The surface that this binder covered on biphenyl 2,3-dioxygenase, from Actinomycetota, was a patch of beta strands and adjoining loops, where aromatic and aliphatic side chains lay among histidines and other polar or charged groups. The binder, a 66-residue minibinder, met it with two helices. The structures and outcomes described here came from a structure prediction model, not from measurement, and real binding may differ.

Target sequence: MASPVKFAHVVLKTSQYTEMVAWWKDFLQGEARHENDFITFISYDDEHHRIAIANIPDLDDNNPKARGVEHFAFTYASLEDLFGQFERMKAKGVHPYWTINHGMTLSAYYRDPDGNQVETQVDSLSMEEADAFMAGPLFAANPIGINVDFDALVARYKAGATFAEVTDYATAGQ

Starting binder: STEIRAKLLRDPAHIMREFVKNAAGAEFAIKVWKQELERAGGNPQLRAIINEQLRYFRRRLAEFRQ

Structure prediction before any mutation:
């Protein structure tokens, strides 16, 4: 028996092709590996594509009540990268709709032009620490997390706060 | 490179077949696959994939126009 070795890619269908391609290329700092009037394959690493955007006319608007995918998540290597992404988007007037410490991640959620929900995050705990957190009383009492202010966290980090201090769940929201 | 490009053509082919529901859609599909045929140059593996798609959508277009 074998499990997959990686999550390869997702394909998004859209009736807003130009806008969606531009948004995802910029958001991921990725490049089109192949592009035509029907589909664009976007990558930011050694995979030939991570996000594909398919141009399908006359689709219905996004329906948040429909069954399906709730969000996609992308992990950044560091707070520098996560906060850099946040500040870069902010300078373009693009703001996350939800910023939260989940305990095992520090996360910011965005919407793409079609309203798909996109999470950016850093892992704040090791695998062992995350397992312990999820088995522990804090997660039992609140499996969602604590809302945070990314502008405040960025300022604290720039002022010399450590990764551990910025991502600390016990003091989240303070 | 040919193997990667072949994969990148087969995924859209499958998706396009699912969503082409009328003559206008079939005409768009034919336009796209003609562009891909030109890009493929003399590559026989890519041309075979693309010509299979062109044959399919030309048949669909004829059906939609009946």

At the start, the binder's first helix ran from the target's H48 and H49, past F41 and F38, to I56. The second helix also touched F38 and made hydrogen bonds along the target's H34 to D37. Each round tested one or more replacements against the baseline, meaning the best design up to that point.

With the starting design as the baseline, M to W at position 16 lowered predicted affinity. The methionine, on the first helix, had rested against the target's F38, and the variant could not be placed reliably. A rigid indole may have been too large for a space that suited a flexible chain.

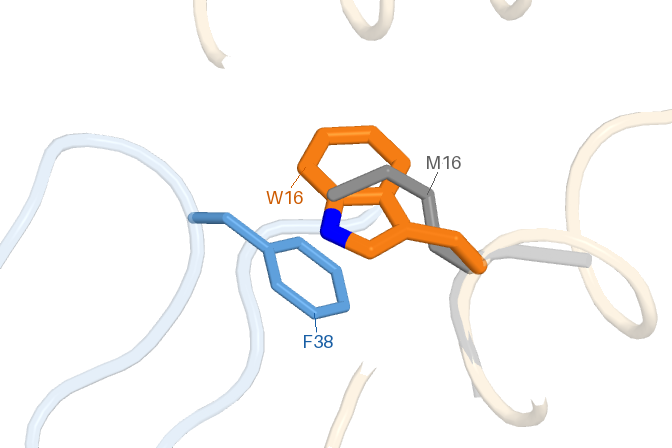
M to W at position 16, with the old side chain in gray, the new one in orange and the target's F38 in blue. The close-ups each come from a single predicted structure, whose polar contacts are dashed; some don't hold up in repeat predictions, and the text doesn't count them.

For E to L at position 36, predicted binding was much lower. This second-helix glutamate had hydrogen-bonded to the target's H34 and N36. A leucine side chain can make neither bond, which probably contributed to the lack of a dependable bound arrangement.

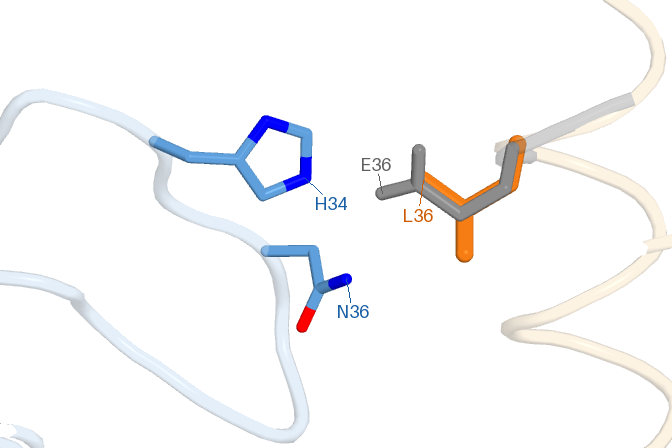
E to L at position 36, laid onto the baseline pose beside the target's H34 and N36.

K to R at position 31 was probably indistinguishable from the baseline in binding. The lysine, on the second helix, had only grazed the target's D37, and arginine kept the charge without finding a steady partner. Lysine stayed.

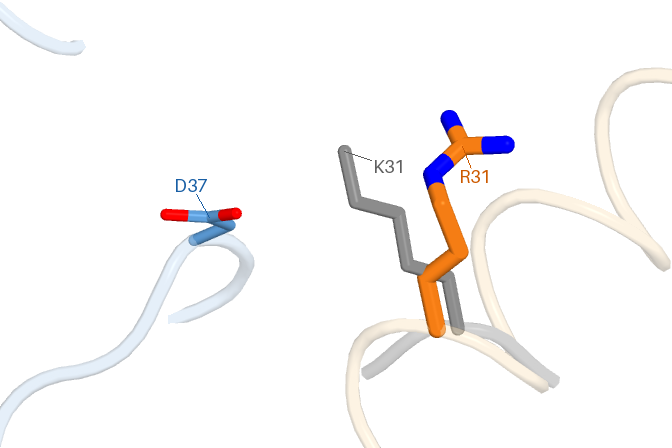
K to R at position 31, with the target's D37.

The affinity prediction for I to M at position 4 together with L to M at position 9 showed no real departure from the baseline. On the first helix, M4 lay against the target's H48 as isoleucine had, while M9 made no lasting contact where leucine had brushed H34. The binder's L8 lost touch with the target's H49, and neither replacement was kept.

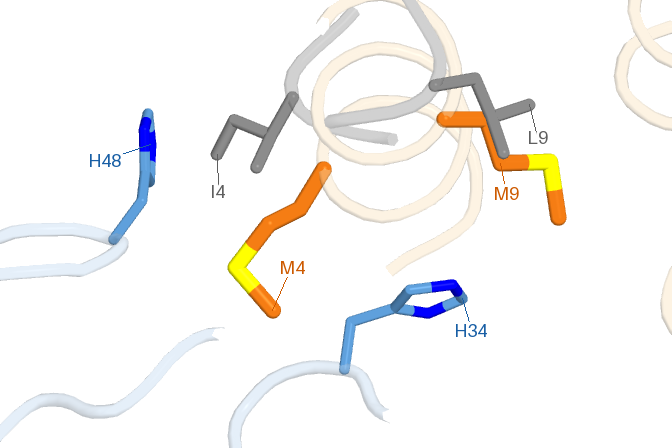
I to M at position 4 and L to M at position 9, with the target's H34 and H48.

Against the same baseline, F to R at position 28 sharply lowered predicted affinity. The ring had extended from the second helix onto the target's D37 and F38, and without it no convincing complex emerged. Arginine might seem a natural partner for aspartate, but nonpolar packing appeared to matter more here.

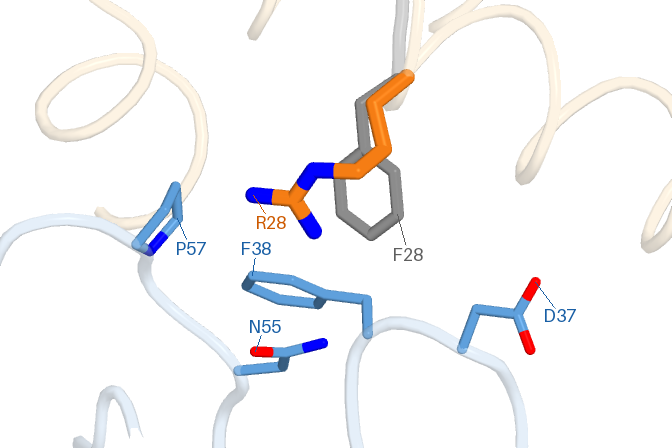
F to R at position 28, laid onto the baseline pose with the target's D37, F38, N55 and P57.

For K to N at position 7 combined with F to I at position 28, modelled binding was lower. The binder's K7 had leaned on the target's H48, and its F28 on D37 and F38, but the variant's placement was uncertain. Branched isoleucine may have been a poor substitute for a flat ring, although either replacement could have been responsible.

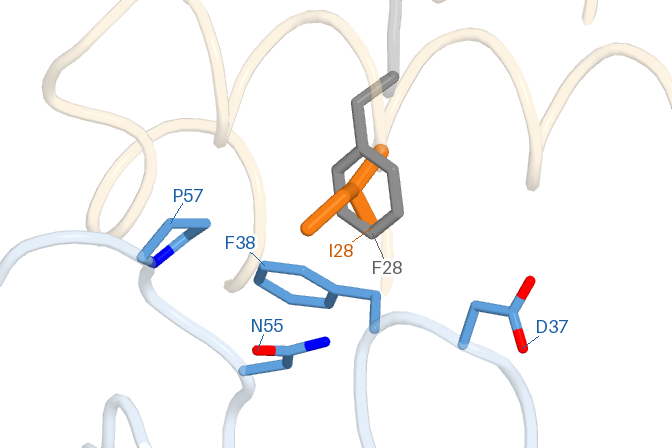
F to I at position 28, with the target's D37, F38, N55 and P57.

F to Y at position 19 was predicted to bind more tightly and became the baseline. The first-helix ring still rested on the target's I56, and the tyrosine added a hydrogen bond to K13. A hydroxyl plausibly suited this border between nonpolar and charged surface, even though the binder's L8 lost contact with the target's H49.

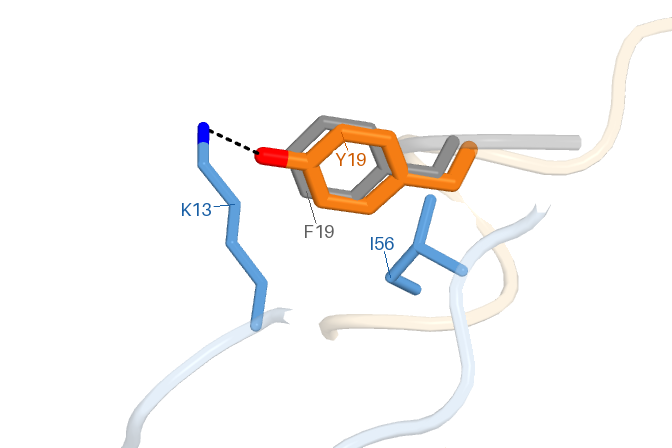
F to Y at position 19, with the target's K13 and I56.

The affinity prediction for E to T at position 36 showed a decline from the new baseline. Where glutamate had bonded to the target's H34 and N36, threonine gave no trustworthy pose. Polarity alone seemed insufficient, perhaps because a short, branched side chain with a hydroxyl could not stand in for a carboxylate.

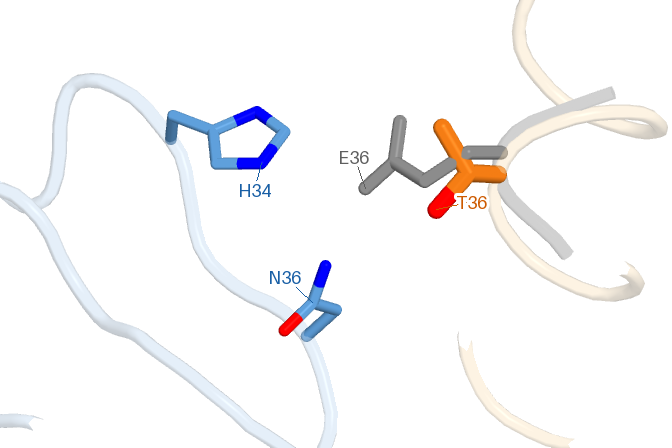
E to T at position 36, with the target's H34 and N36.

Relative to the baseline, L to F at position 8 raised predicted affinity and was carried forward. The leucine, on the first helix, had touched the target's H34 and F41. Phenylalanine kept both and reached R33, suggesting that the broader side chain covered more of the strand surface.

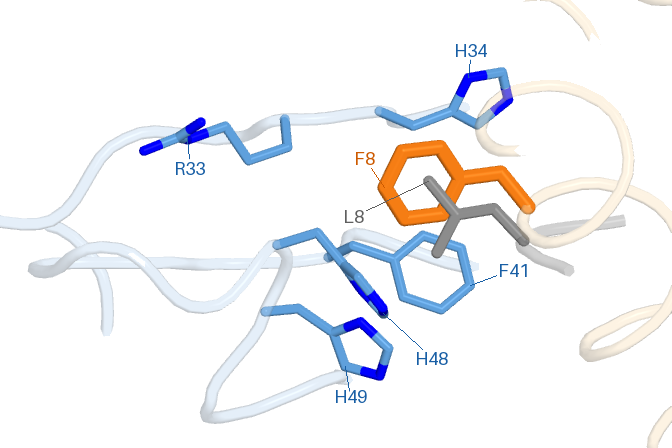
L to F at position 8, with the target's R33, H34, F41, H48 and H49.

For Y to D at position 19, computed binding was far lower. Aspartate still touched the target's I56 but lost the bond to K13, presumably being too short despite its complementary charge. On the second helix, V32 also parted from the target's N36, and R39 from the target's H34.

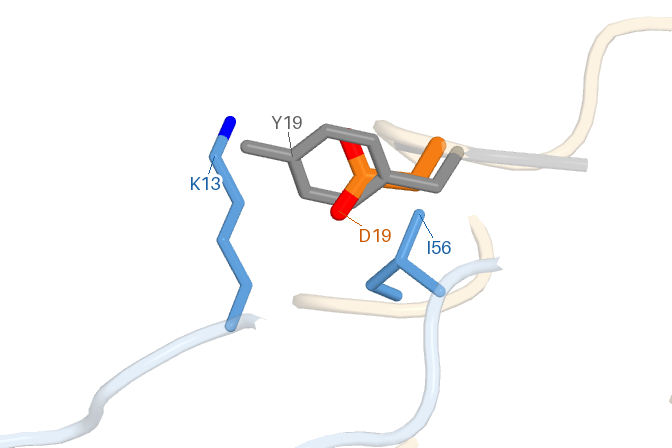
Y to D at position 19, with the target's K13 and I56.

A round combining K to S at position 7, E to N at position 36 and R to L at position 39 was predicted to bind far more loosely. Position 7 skimmed the target's H48 both before and after. The new asparagine bonded to the target's N36 but not H34, and the binder's V32 lost its contact with the target's N36. Leucine gave up the arginine's hydrogen bonds to the target's H34 and E35 backbone and scarcely reached H34. The thinned polar network was a likely cause, though no single replacement could be blamed.

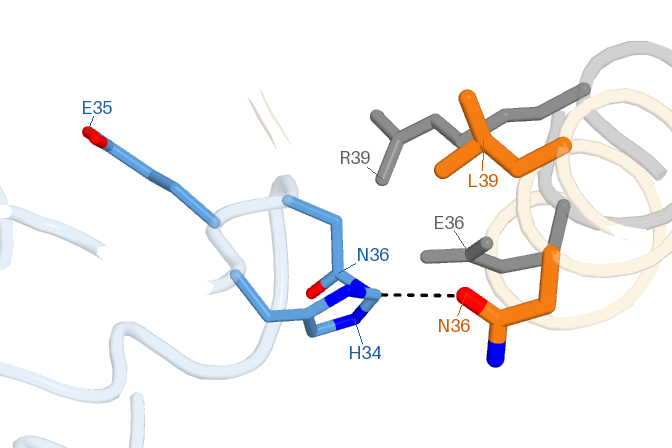
E to N at position 36 and R to L at position 39, with the target's H34, E35 and N36.

The affinity prediction for D to E at position 11 with P to Q at position 12 showed an improvement, and both entered the baseline. On the first helix, aspartate had hardly reached the target's F41, whereas the longer glutamate lay against it and hydrogen-bonded to H49. Glutamine kept proline's contacts with the target's F38 and I39, gave up F41, and bonded to H34 and N36. Elsewhere, the binder's F8 gained the target's H49 and I15 gained V11, while the binder's E36 and R39 lost their bonds to H34 and V32 left N36. Longer polar side chains appeared to suit this region, although their separate contributions were unknown.

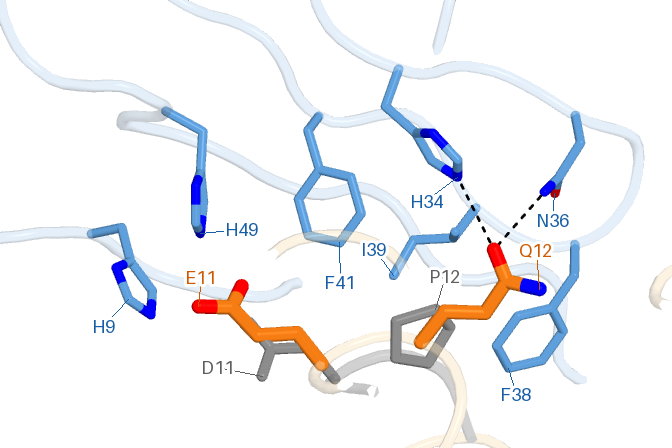
D to E at position 11 and P to Q at position 12, with the target's H9, H34, N36, F38, I39, F41 and H49.

K to M at position 7 kept predicted affinity at about the baseline and was not adopted. Both side chains rested on the target's H48, so that contact apparently did not require a charge.

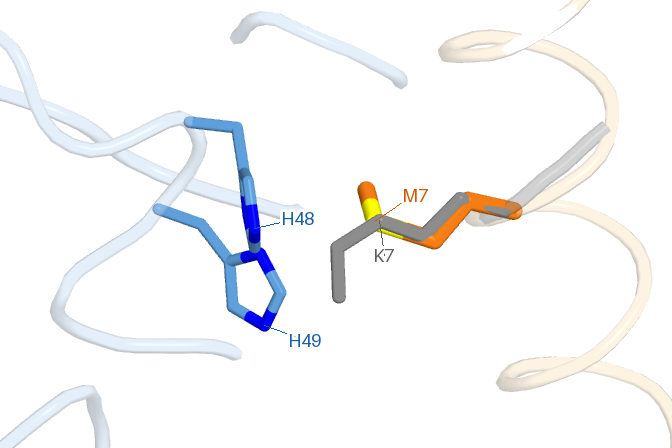
K to M at position 7, with the target's H48 and H49.

For R to M at position 5, F to L at position 8 and E to D at position 36 together, predicted binding was higher, and all three were kept. Methionine, early in the first helix, settled against the target's H34, where arginine had made no stable contact. Leucine retained the target's R33, F41 and H49 but released H34 and H48, and aspartate preserved the bond to the target's N36. The binder's L9 now met H34, and V32 regained N36. Fresh packing around H34 may have offset the smaller side chain at position 8, but the round did not show that leucine alone outdid phenylalanine.

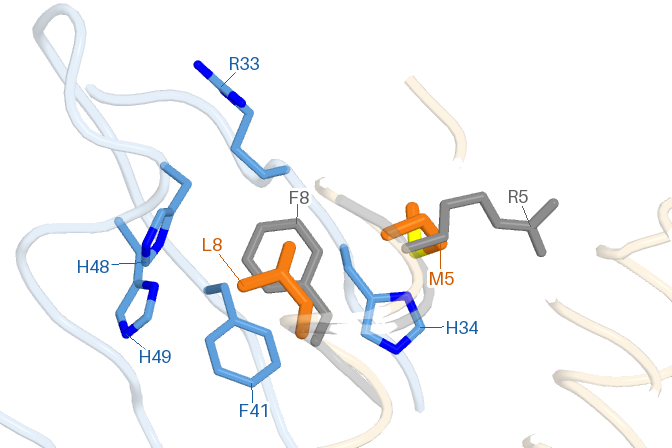
R to M at position 5 and F to L at position 8, with the target's R33, H34, F41, H48 and H49.

Q to E at position 35 was expected to bind much like the baseline and was set aside. The second-helix glutamine had only brushed the target's D37. Glutamate put a like charge near it, while the binder's K31 formed a salt bridge to D37, and the two effects may have cancelled.

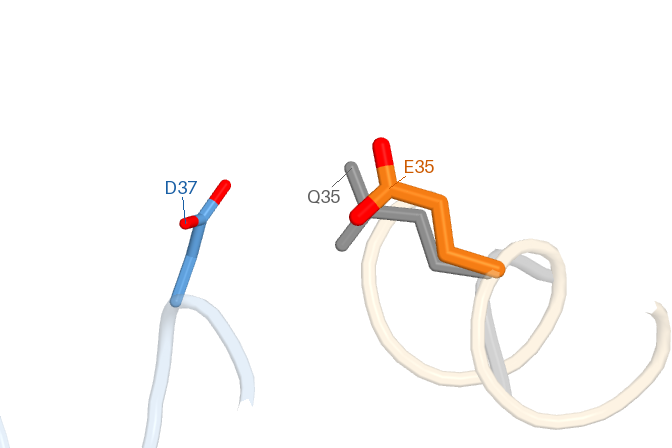
Q to E at position 35, with the target's D37.

The affinity prediction for E to W at position 11 showed a decline. Tryptophan still lay on the target's F41 but lost glutamate's hydrogen bonds to H9 and H49. Added bulk seemed not to compensate for leaving these histidines without their polar partner.

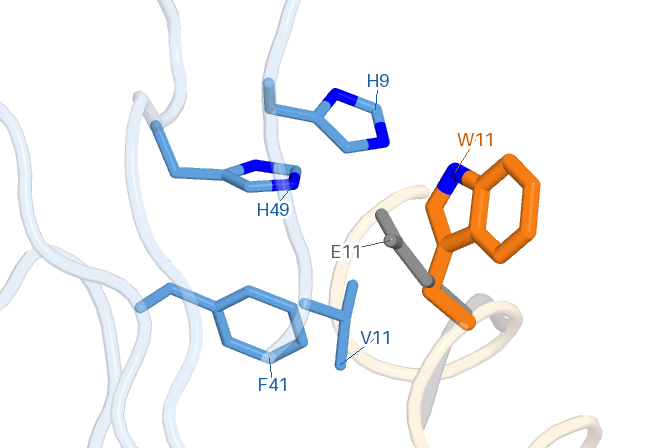
E to W at position 11, with the target's H9, V11, F41 and H49.

L to M at position 8 left predicted affinity near the baseline, so leucine remained. Methionine kept the target's R33 and F41 and exchanged H49 for H34, while the binder's Y19 ceased to pack against the target's K13. The site appeared to tolerate several nonpolar shapes.

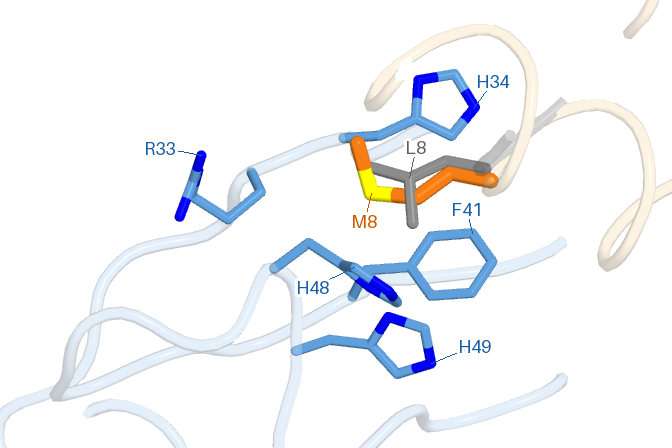
L to M at position 8, with the target's R33, H34, F41, H48 and H49.

The best design in the series carried M5, E11, Q12, Y19 and D36, with position 8 back at leucine. It was predicted to bind far better than the start, and its interface was modelled with confidence.

Final binder: STEIMAKLLREQAHIMREYVKNAAGAEFAIKVWKQDLERAGGNPQLRAIINEQLRYFRRRLAEFRQ

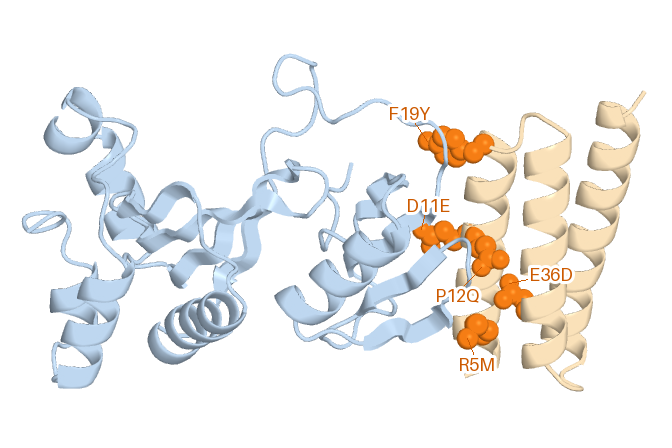
The whole final complex, with the target in pale blue, the binder in pale orange and side chains that differ from the start as orange spheres.

Overall, the predictions favored a nonpolar cluster around the target's F38, supplied by the binder's I15, M16, F28 and V32, with tyrosine at position 19 spanning the target's I56 and K13. They favored nonpolar side chains at positions 5, 8 and 9 over the target's R33, H34 and F41, with some latitude at position 8. The preferred polar contacts joined the binder's E11 to the target's H9 and H49, Q12 to H34 and N36, an acidic residue at position 36 to N36, and R39 to the E35 backbone. Positions 4, 7, 31 and 35 tolerated modest changes. The predictions disfavored tryptophan at position 11 or 16, loss of the ring at position 19 or 28, leucine or threonine at position 36, and the combined replacement that removed hydrogen bonds from positions 36 and 39.